Recognition of a helix-turn-helix protein by an antibody Fv

The site considered here, on a helix-turn-helix domain-containing protein from a marine sediment metagenome, sets aromatic and aliphatic side chains beside exposed backbone and a strongly acidic loop. A binder has to cover the nonpolar surface while compensating the polar groups that it takes out of water. All structures and binding effects below are computed, not measured in a laboratory.

Target: MGYKIYYDILGAAAYAGVTRHTIYHWIRKGVKDVDGKKVWLPARIVEGETQINEIDFELYLEALGFEEDESTDESTEDNNNNKPEVYA

Starting Fv: VH: QVQLVQSGAEVKKPGASVKVSCKASGYDLLEYQMHWVRQAPGQGLEWMGRIIPLIDKAKYAPRLQDRVTMTRDTSTSTVYMELSSLRSEDTAVYYCARLLQLDDADDDNMDYWGQGTTVTVSS VL: DVVMTQSPLSLPVTLGQPASISCKSSQSLVAYDGNNYLNWFQQRPGQSPRRLIYKASNRASGVPDRFSGSGSGTDFTLKISRVEAEDVGVYYCMQGRKRRYTFGQGTRLEIK

Here is the predicted structure of the unmutated complex.
């Protein structure tokens, strides 16, 4: 059974290798993906804190072209909540 | 001032493992990715992978992913790279590096490299 | 993975003369923000590498203005307008467009 993992702003920024300002920009303004289609990073606010779902974030990064064509990297280790592969 | 200080040189036999440490100071380890790059004698730079210390997750170069593990200890501000099943071609200088973030345009956006750790694999 | 190809691999230059190093990538390095995520590094003998150029054309802090980068998409160039003795070393391009970074083979710059 899969569990949902959420990043806060700091975690999302570190994960993608970008600044926190960029994460806010992706959520609020969106950017063009690799096909020129404007896309927004899904997020929710819980008790004043931004939460970004891990799977939504992976799909968003893929849309922006962060990922290689992936048959080769299965190597992310996570003890408690095994999730789809982490690409950074 | 940012510093990355690596553990000392290692001499290993084929089939053994090596674990190289990289202690970060002058910044918060949790805010940046840490990369590992190696260089065999007389050869170019090879990117090995990177770890995201905040979430303890890593991504590795495909050539090495079966043998490399990157970890961190946030309490000592240290990252580690372990390479197993060593071969003579793993003889190299191993660097940790905090490299440029993709969108960073800040004047303080400098790369920082450790001093390098020589690993020699010989029988 | 993105393949980075440098030329020449060896570059002997007379002091005071210009030098030019080419780097080609197997894929476009243009990102969502319109920037080209191509870096140039210098490695002097016996030293760790250091960044010279980021985002194809921006000099890193402390890098002399005789170094300049240009290019876009898949074709990039590092130029040294007037080579000095301290420029001896190996120069690497590296793409940061994808999460798996890749380096070019390196170009060894030597003084004739």

Antibody residues are marked HC (heavy chain) or LC (light chain) and numbered sequentially along each chain; unmarked residues belong to the target. Each variant is made from, and compared with, the best design so far, called the reference.

1. HC lysine 59, which grazes the acidic loop, goes to arginine, and LC arginine 100, which contacts Glu68 and pairs with Glu70, to threonine. Predicted affinity is lower. No reliable binding geometry emerges to show which mutation is responsible.

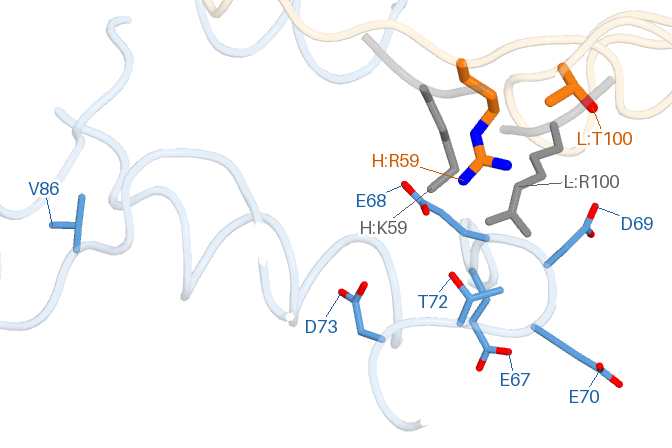
HC lysine 59 to arginine and LC arginine 100 to threonine near Glu68 and Glu70, with old side chains gray, new ones orange and target residues blue. In every panel, a dashed line is a polar contact in that particular model; the text follows the consensus of the predictions, so the two can differ.

2. HC isoleucine 52 to tryptophan accompanies LC tyrosine 32 to methionine. The isoleucine rests on Tyr15, the tyrosine on a hydrophobic patch of Trp26, Val31, Leu64 and Phe66. Computed binding goes down sharply. The new contacts are uncertain, but tryptophan may crowd Tyr15, and flexible methionine may cover the patch poorly.

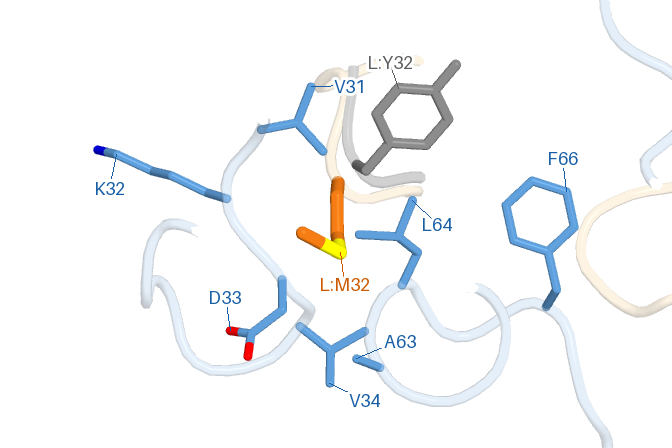
LC tyrosine 32 to methionine, overlaid on the reference pose near Val31, Leu64 and Phe66.

3. HC isoleucine 52, against Tyr15, and HC methionine 110, which has no lasting target contact, both change to phenylalanine. Predicted affinity decreases. The complex is poorly defined, though a ring may again be too bulky at HC position 52.

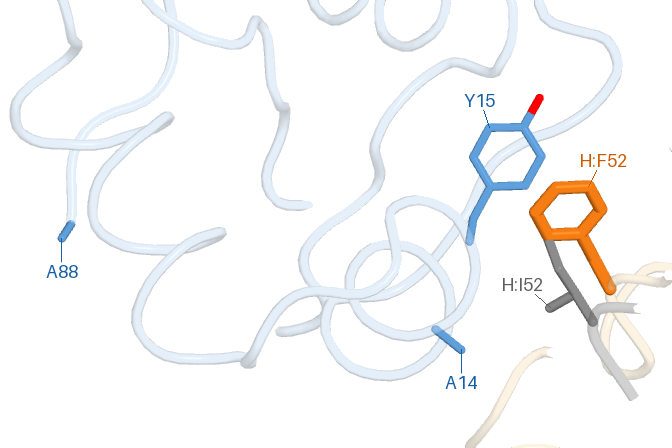
HC isoleucine 52 to phenylalanine beside Ala14 and Tyr15.

4. HC arginine 50, without a steady target partner, goes to glutamate, and LC tyrosine 32, on the hydrophobic patch, to leucine. By the model, this variant is much less likely to bind. It cannot be placed reliably; leucine plausibly covers less surface, and glutamate may disfavor an acidic target.

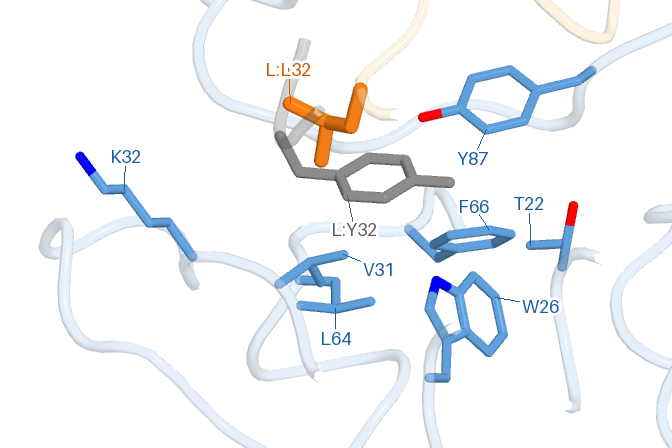
LC tyrosine 32 to leucine near Trp26, Val31, Leu64 and Phe66.

5. HC aspartate 56 to tyrosine joins LC arginine 99 to glutamate. The aspartate has no regular contact, whereas the arginine forms salt bridges with Glu58 and Glu67 and lies against Phe66. The pair is predicted to destabilize the complex. Repulsion between carboxylates is a likely cause, although no dependable structure confirms it.

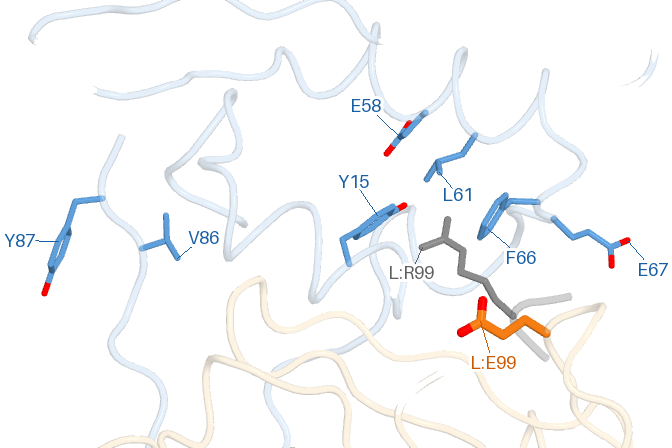
LC arginine 99 to glutamate near Glu58, Phe66 and Glu67.

6. HC lysine 57, paired with Glu54, changes to isoleucine, and LC tyrosine 32, over the patch, to leucine. Predicted affinity is far lower. The geometry is unresolved, but losing an ion pair probably adds to the cost of losing the ring.

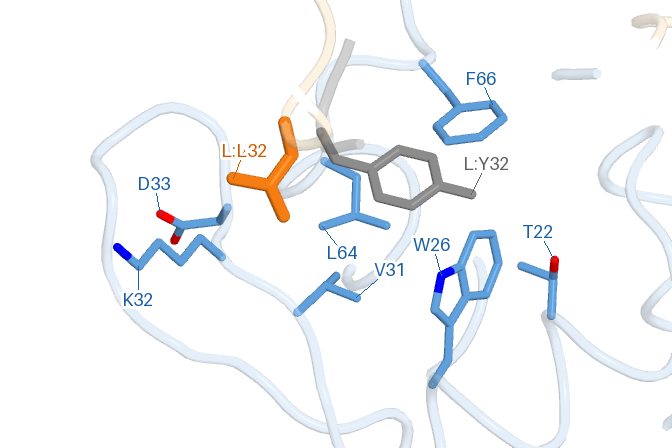
LC tyrosine 32 to leucine, superimposed on the reference pose beside Trp26, Val31 and Phe66.

7. The mutations are HC glutamine 33 to phenylalanine, HC isoleucine 55 to serine and LC lysine 98 to asparagine. The glutamine hydrogen-bonds to the backbone of Ala14 and Tyr15, the lysine to that of Gly65 and Glu67, and the isoleucine touches Tyr7 and Tyr15. Computed binding goes down steeply. With no clear pose, the cost cannot be divided between hydrogen bonding and nonpolar packing.

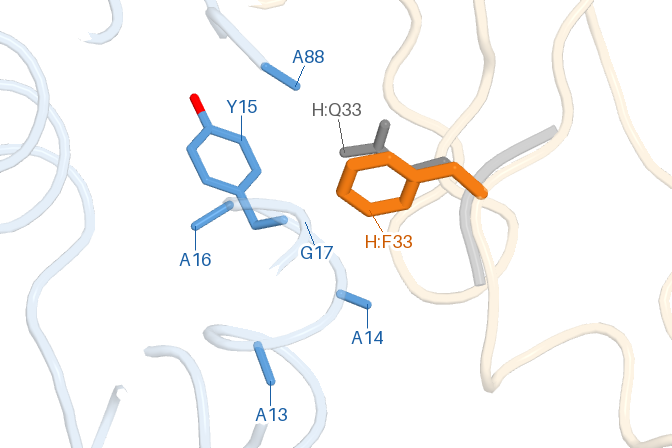
HC glutamine 33 to phenylalanine, overlaid on the reference pose near Ala14, Tyr15 and Gly17.

8. LC tyrosine 32 goes to tryptophan, LC arginine 97 to threonine and LC arginine 99 to glutamate. The originals meet, respectively, the hydrophobic patch, the backbone of Leu64 and Gly65, and Glu58 and Glu67. Predicted affinity decreases. The arrangement is uncertain, but the loss is milder than in variants with methionine or leucine on the patch, hinting that an aromatic ring suits it.

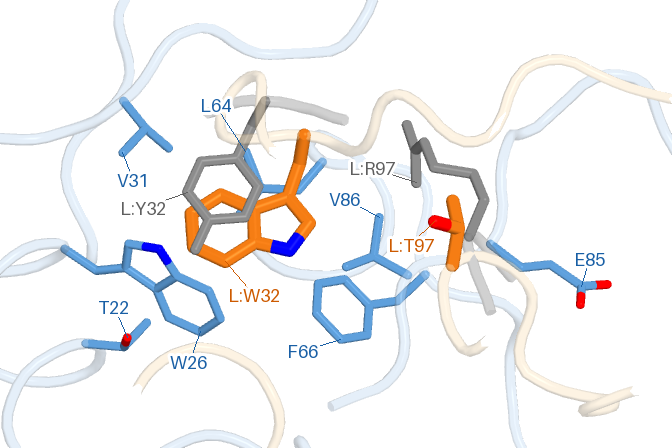
LC tyrosine 32 to tryptophan and LC arginine 97 to threonine near Trp26, Leu64 and Phe66.

9. HC lysine 57, the partner of Glu54, changes to histidine, and LC arginine 99, the partner of Glu58 and Glu67, to lysine. The model finds binding less likely and settles on no geometry. Histidine is mostly neutral and lysine lacks arginine's forked guanidinium group, so either could weaken ion pairing.

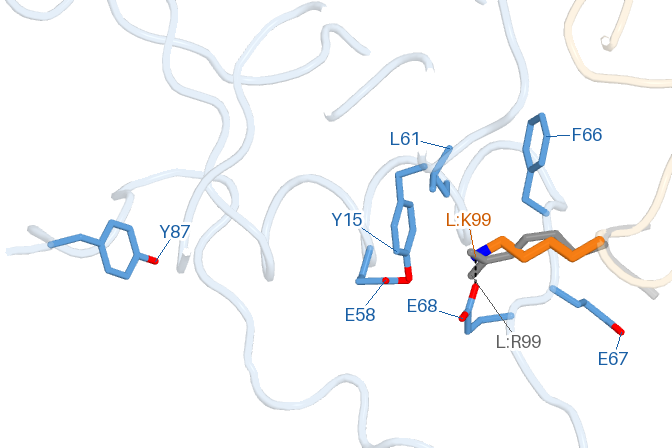
LC arginine 99 to lysine beside Glu58 and Glu67.

10. LC tyrosine 32, on the patch, and LC lysine 98, bonded to the acidic loop's backbone, both go to leucine. Predicted affinity is much lower, and the starting Fv remains the reference. New contacts cannot be assigned, but every variant lacking a ring at LC position 32 has fared similarly.

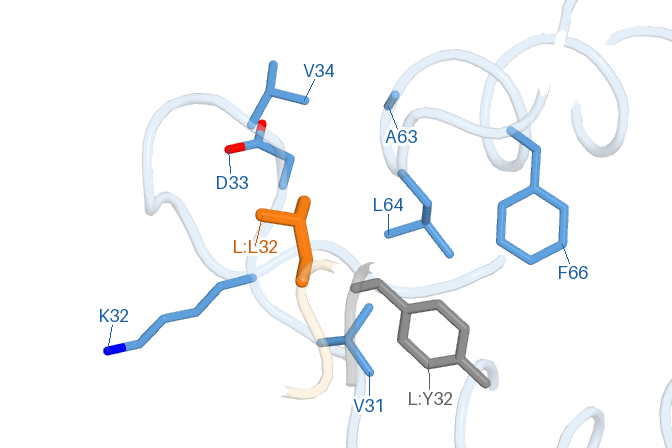
LC tyrosine 32 to leucine near Val31, Leu64 and Phe66.

11. HC isoleucine 52, on Tyr15, changes to threonine; HC glutamine 101, on Gly17, to leucine; and HC methionine 110, with no steady contact, to glutamate. Predicted affinity increases greatly, and this variant becomes the reference. In a shifted pose, HC Thr52 and HC Leu54 meet Ala14, HC Leu101 stays on Gly17, and HC Lys57 hydrogen-bonds to Tyr7 and lies against Tyr15. The smaller threonine may let its loop settle against the helix, though no mutation is tested alone. Contacts do not explain any contribution from HC Glu110.

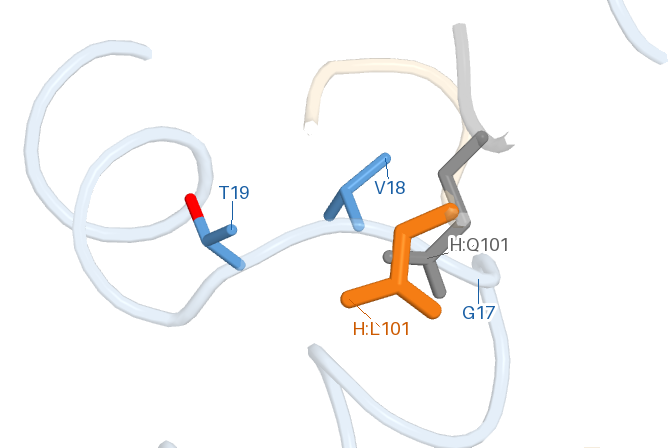
HC glutamine 101 to leucine beside Gly17, Val18 and Thr19.

12. HC glutamate 31, without a steady partner, goes to aspartate; HC threonine 52, on Ala14, to valine; and HC leucine 101, on Gly17, to tyrosine. Computed binding goes down. Valine also reaches Tyr15 and tyrosine reaches Val18, but HC Lys57 loses its bond to Tyr7, HC Leu54 leaves Ala14 and HC Leu102 leaves Val18. The gains seem to come at their neighbors' expense.

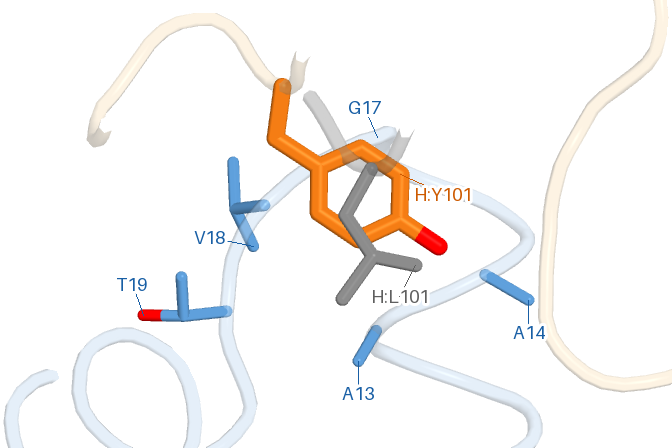
HC leucine 101 to tyrosine near Gly17 and Val18.

13. HC leucine 54 changes to valine, HC lysine 57 to tyrosine and HC aspartate 103 to threonine. The leucine touches Leu10 and Ala14, the lysine engages Tyr7, Tyr15, Glu54 and Glu58, and the aspartate hydrogen-bonds to Thr19 and Thr22. The set is predicted to destabilize the complex severely. No trustworthy pose remains, perhaps because both a cation and a strong hydrogen-bond acceptor are gone.

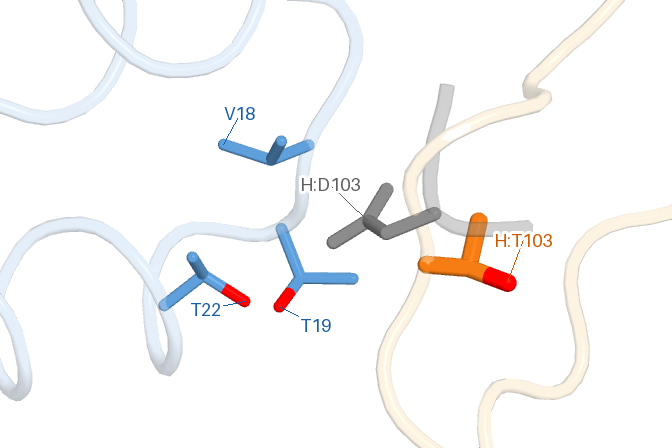
HC aspartate 103 to threonine beside Val18, Thr19 and Thr22.

14. HC lysine 57, with those same partners, goes to serine, and HC leucine 102, against Val18 and Phe66, to tyrosine. Predicted affinity is lower. Tyrosine keeps the leucine's packing and its backbone bond to Gly17, while serine only brushes Tyr15, so the missing lysine is the likelier cause.

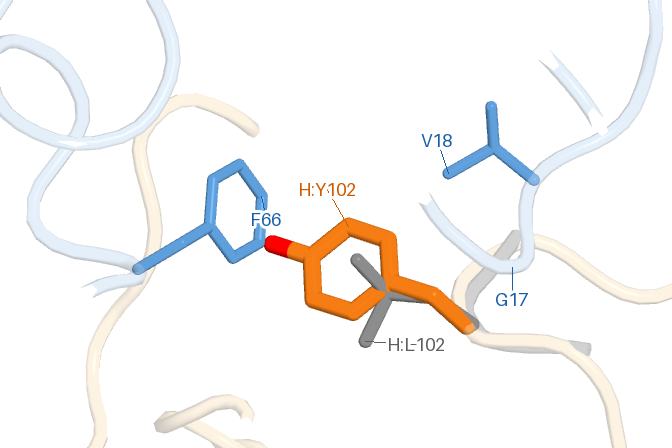
HC leucine 102 to tyrosine near Gly17, Val18 and Phe66.

15. HC glutamine 33 to tyrosine comes with LC arginine 97 to threonine. Both originals hydrogen-bond to target backbone, the first at Ala14 and Tyr15, the second at Leu64 and Gly65. Computed binding goes down markedly. The structure is uncertain, but tyrosine may be too large, and threonine too short, to preserve these bonds.

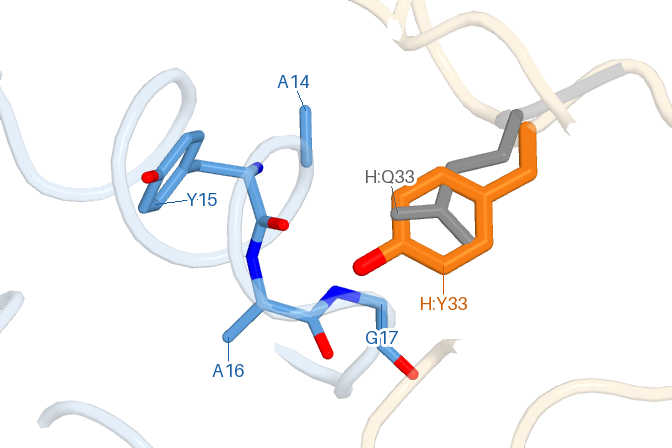
HC glutamine 33 to tyrosine, superimposed on the reference pose near Ala14 and Tyr15.

16. HC leucine 102, against Val18 and Phe66, changes to tyrosine, and LC arginine 100, whose backbone bonds to Glu68, to proline. Predicted affinity is higher, and both mutations are kept. The pose shifts: tyrosine lies on Phe66 and Glu67, proline has no lasting target contact, HC Thr52 leaves Ala14, and HC Arg50 gains a salt bridge to Glu67. Since the same tyrosine appears in variant 14, the gain may depend on the proline or on retaining HC Lys57.

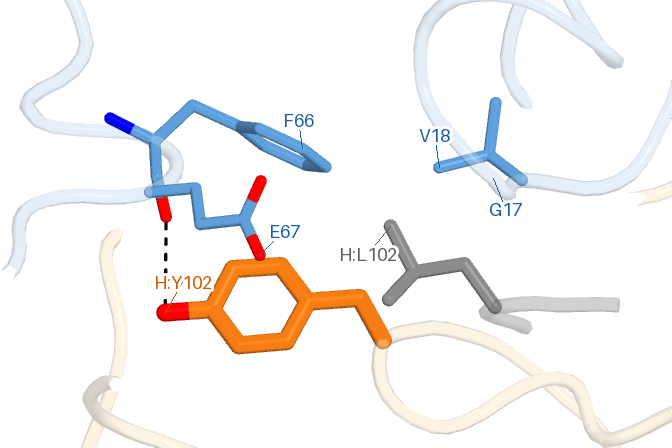
HC leucine 102 to tyrosine near Val18, Phe66 and Glu67.

Variant 16 is the best overall, carrying HC Thr52, HC Leu101, HC Tyr102, HC Glu110 and LC Pro100. Its predicted affinity is far higher than that of the starting Fv, though its interface is modelled with only moderate confidence.

Final Fv: VH: QVQLVQSGAEVKKPGASVKVSCKASGYDLLEYQMHWVRQAPGQGLEWMGRITPLIDKAKYAPRLQDRVTMTRDTSTSTVYMELSSLRSEDTAVYYCARLLLYDDADDDNEDYWGQGTTVTVSS VL: DVVMTQSPLSLPVTLGQPASISCKSSQSLVAYDGNNYLNWFQQRPGQSPRRLIYKASNRASGVPDRFSGSGSGTDFTLKISRVEAEDVGVYYCMQGRKRPYTFGQGTRLEIK

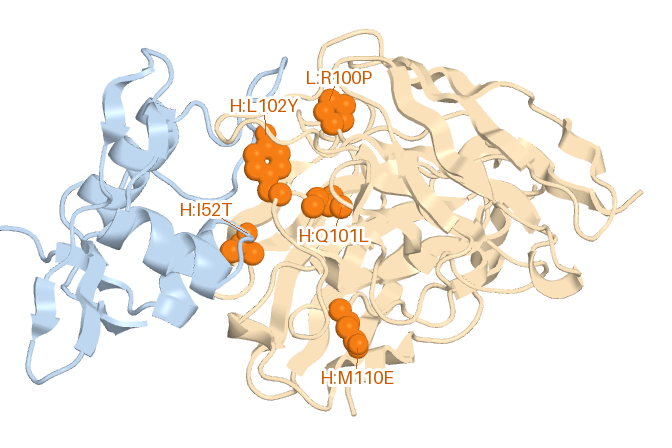
The final complex, with the target pale blue, the Fv pale orange and side chains that differ from the start as orange spheres.

For the nonpolar surface, the predictions favor an aromatic ring, as in LC Tyr32, over Trp26, Val31, Leu64 and Phe66, with HC Tyr102 also meeting Phe66. Aliphatic side chains complete the cover: HC Leu54 and HC Ile55 around Tyr7 and Tyr15, and HC Leu100 on Gly17 and Val18.

For the polar groups, they favor the amide of HC Gln33 at the Tyr15 backbone and the carboxylate of HC Asp103 at Thr19 and Thr22. The acidic loop takes cations and hydrogen-bond donors: HC Arg50, LC Arg99 and LC Tyr101 converge on Glu67, and LC Arg99 also pairs with Asp69.

They disfavor aliphatic replacements for LC Tyr32, rings at HC positions 33 and 52, and an acid at LC position 99. Variants that replace HC Lys57, LC Arg97 or LC Lys98 also lose predicted affinity, although these are not among the main final contacts. Because the mutations always come in groups, each preference remains an inference.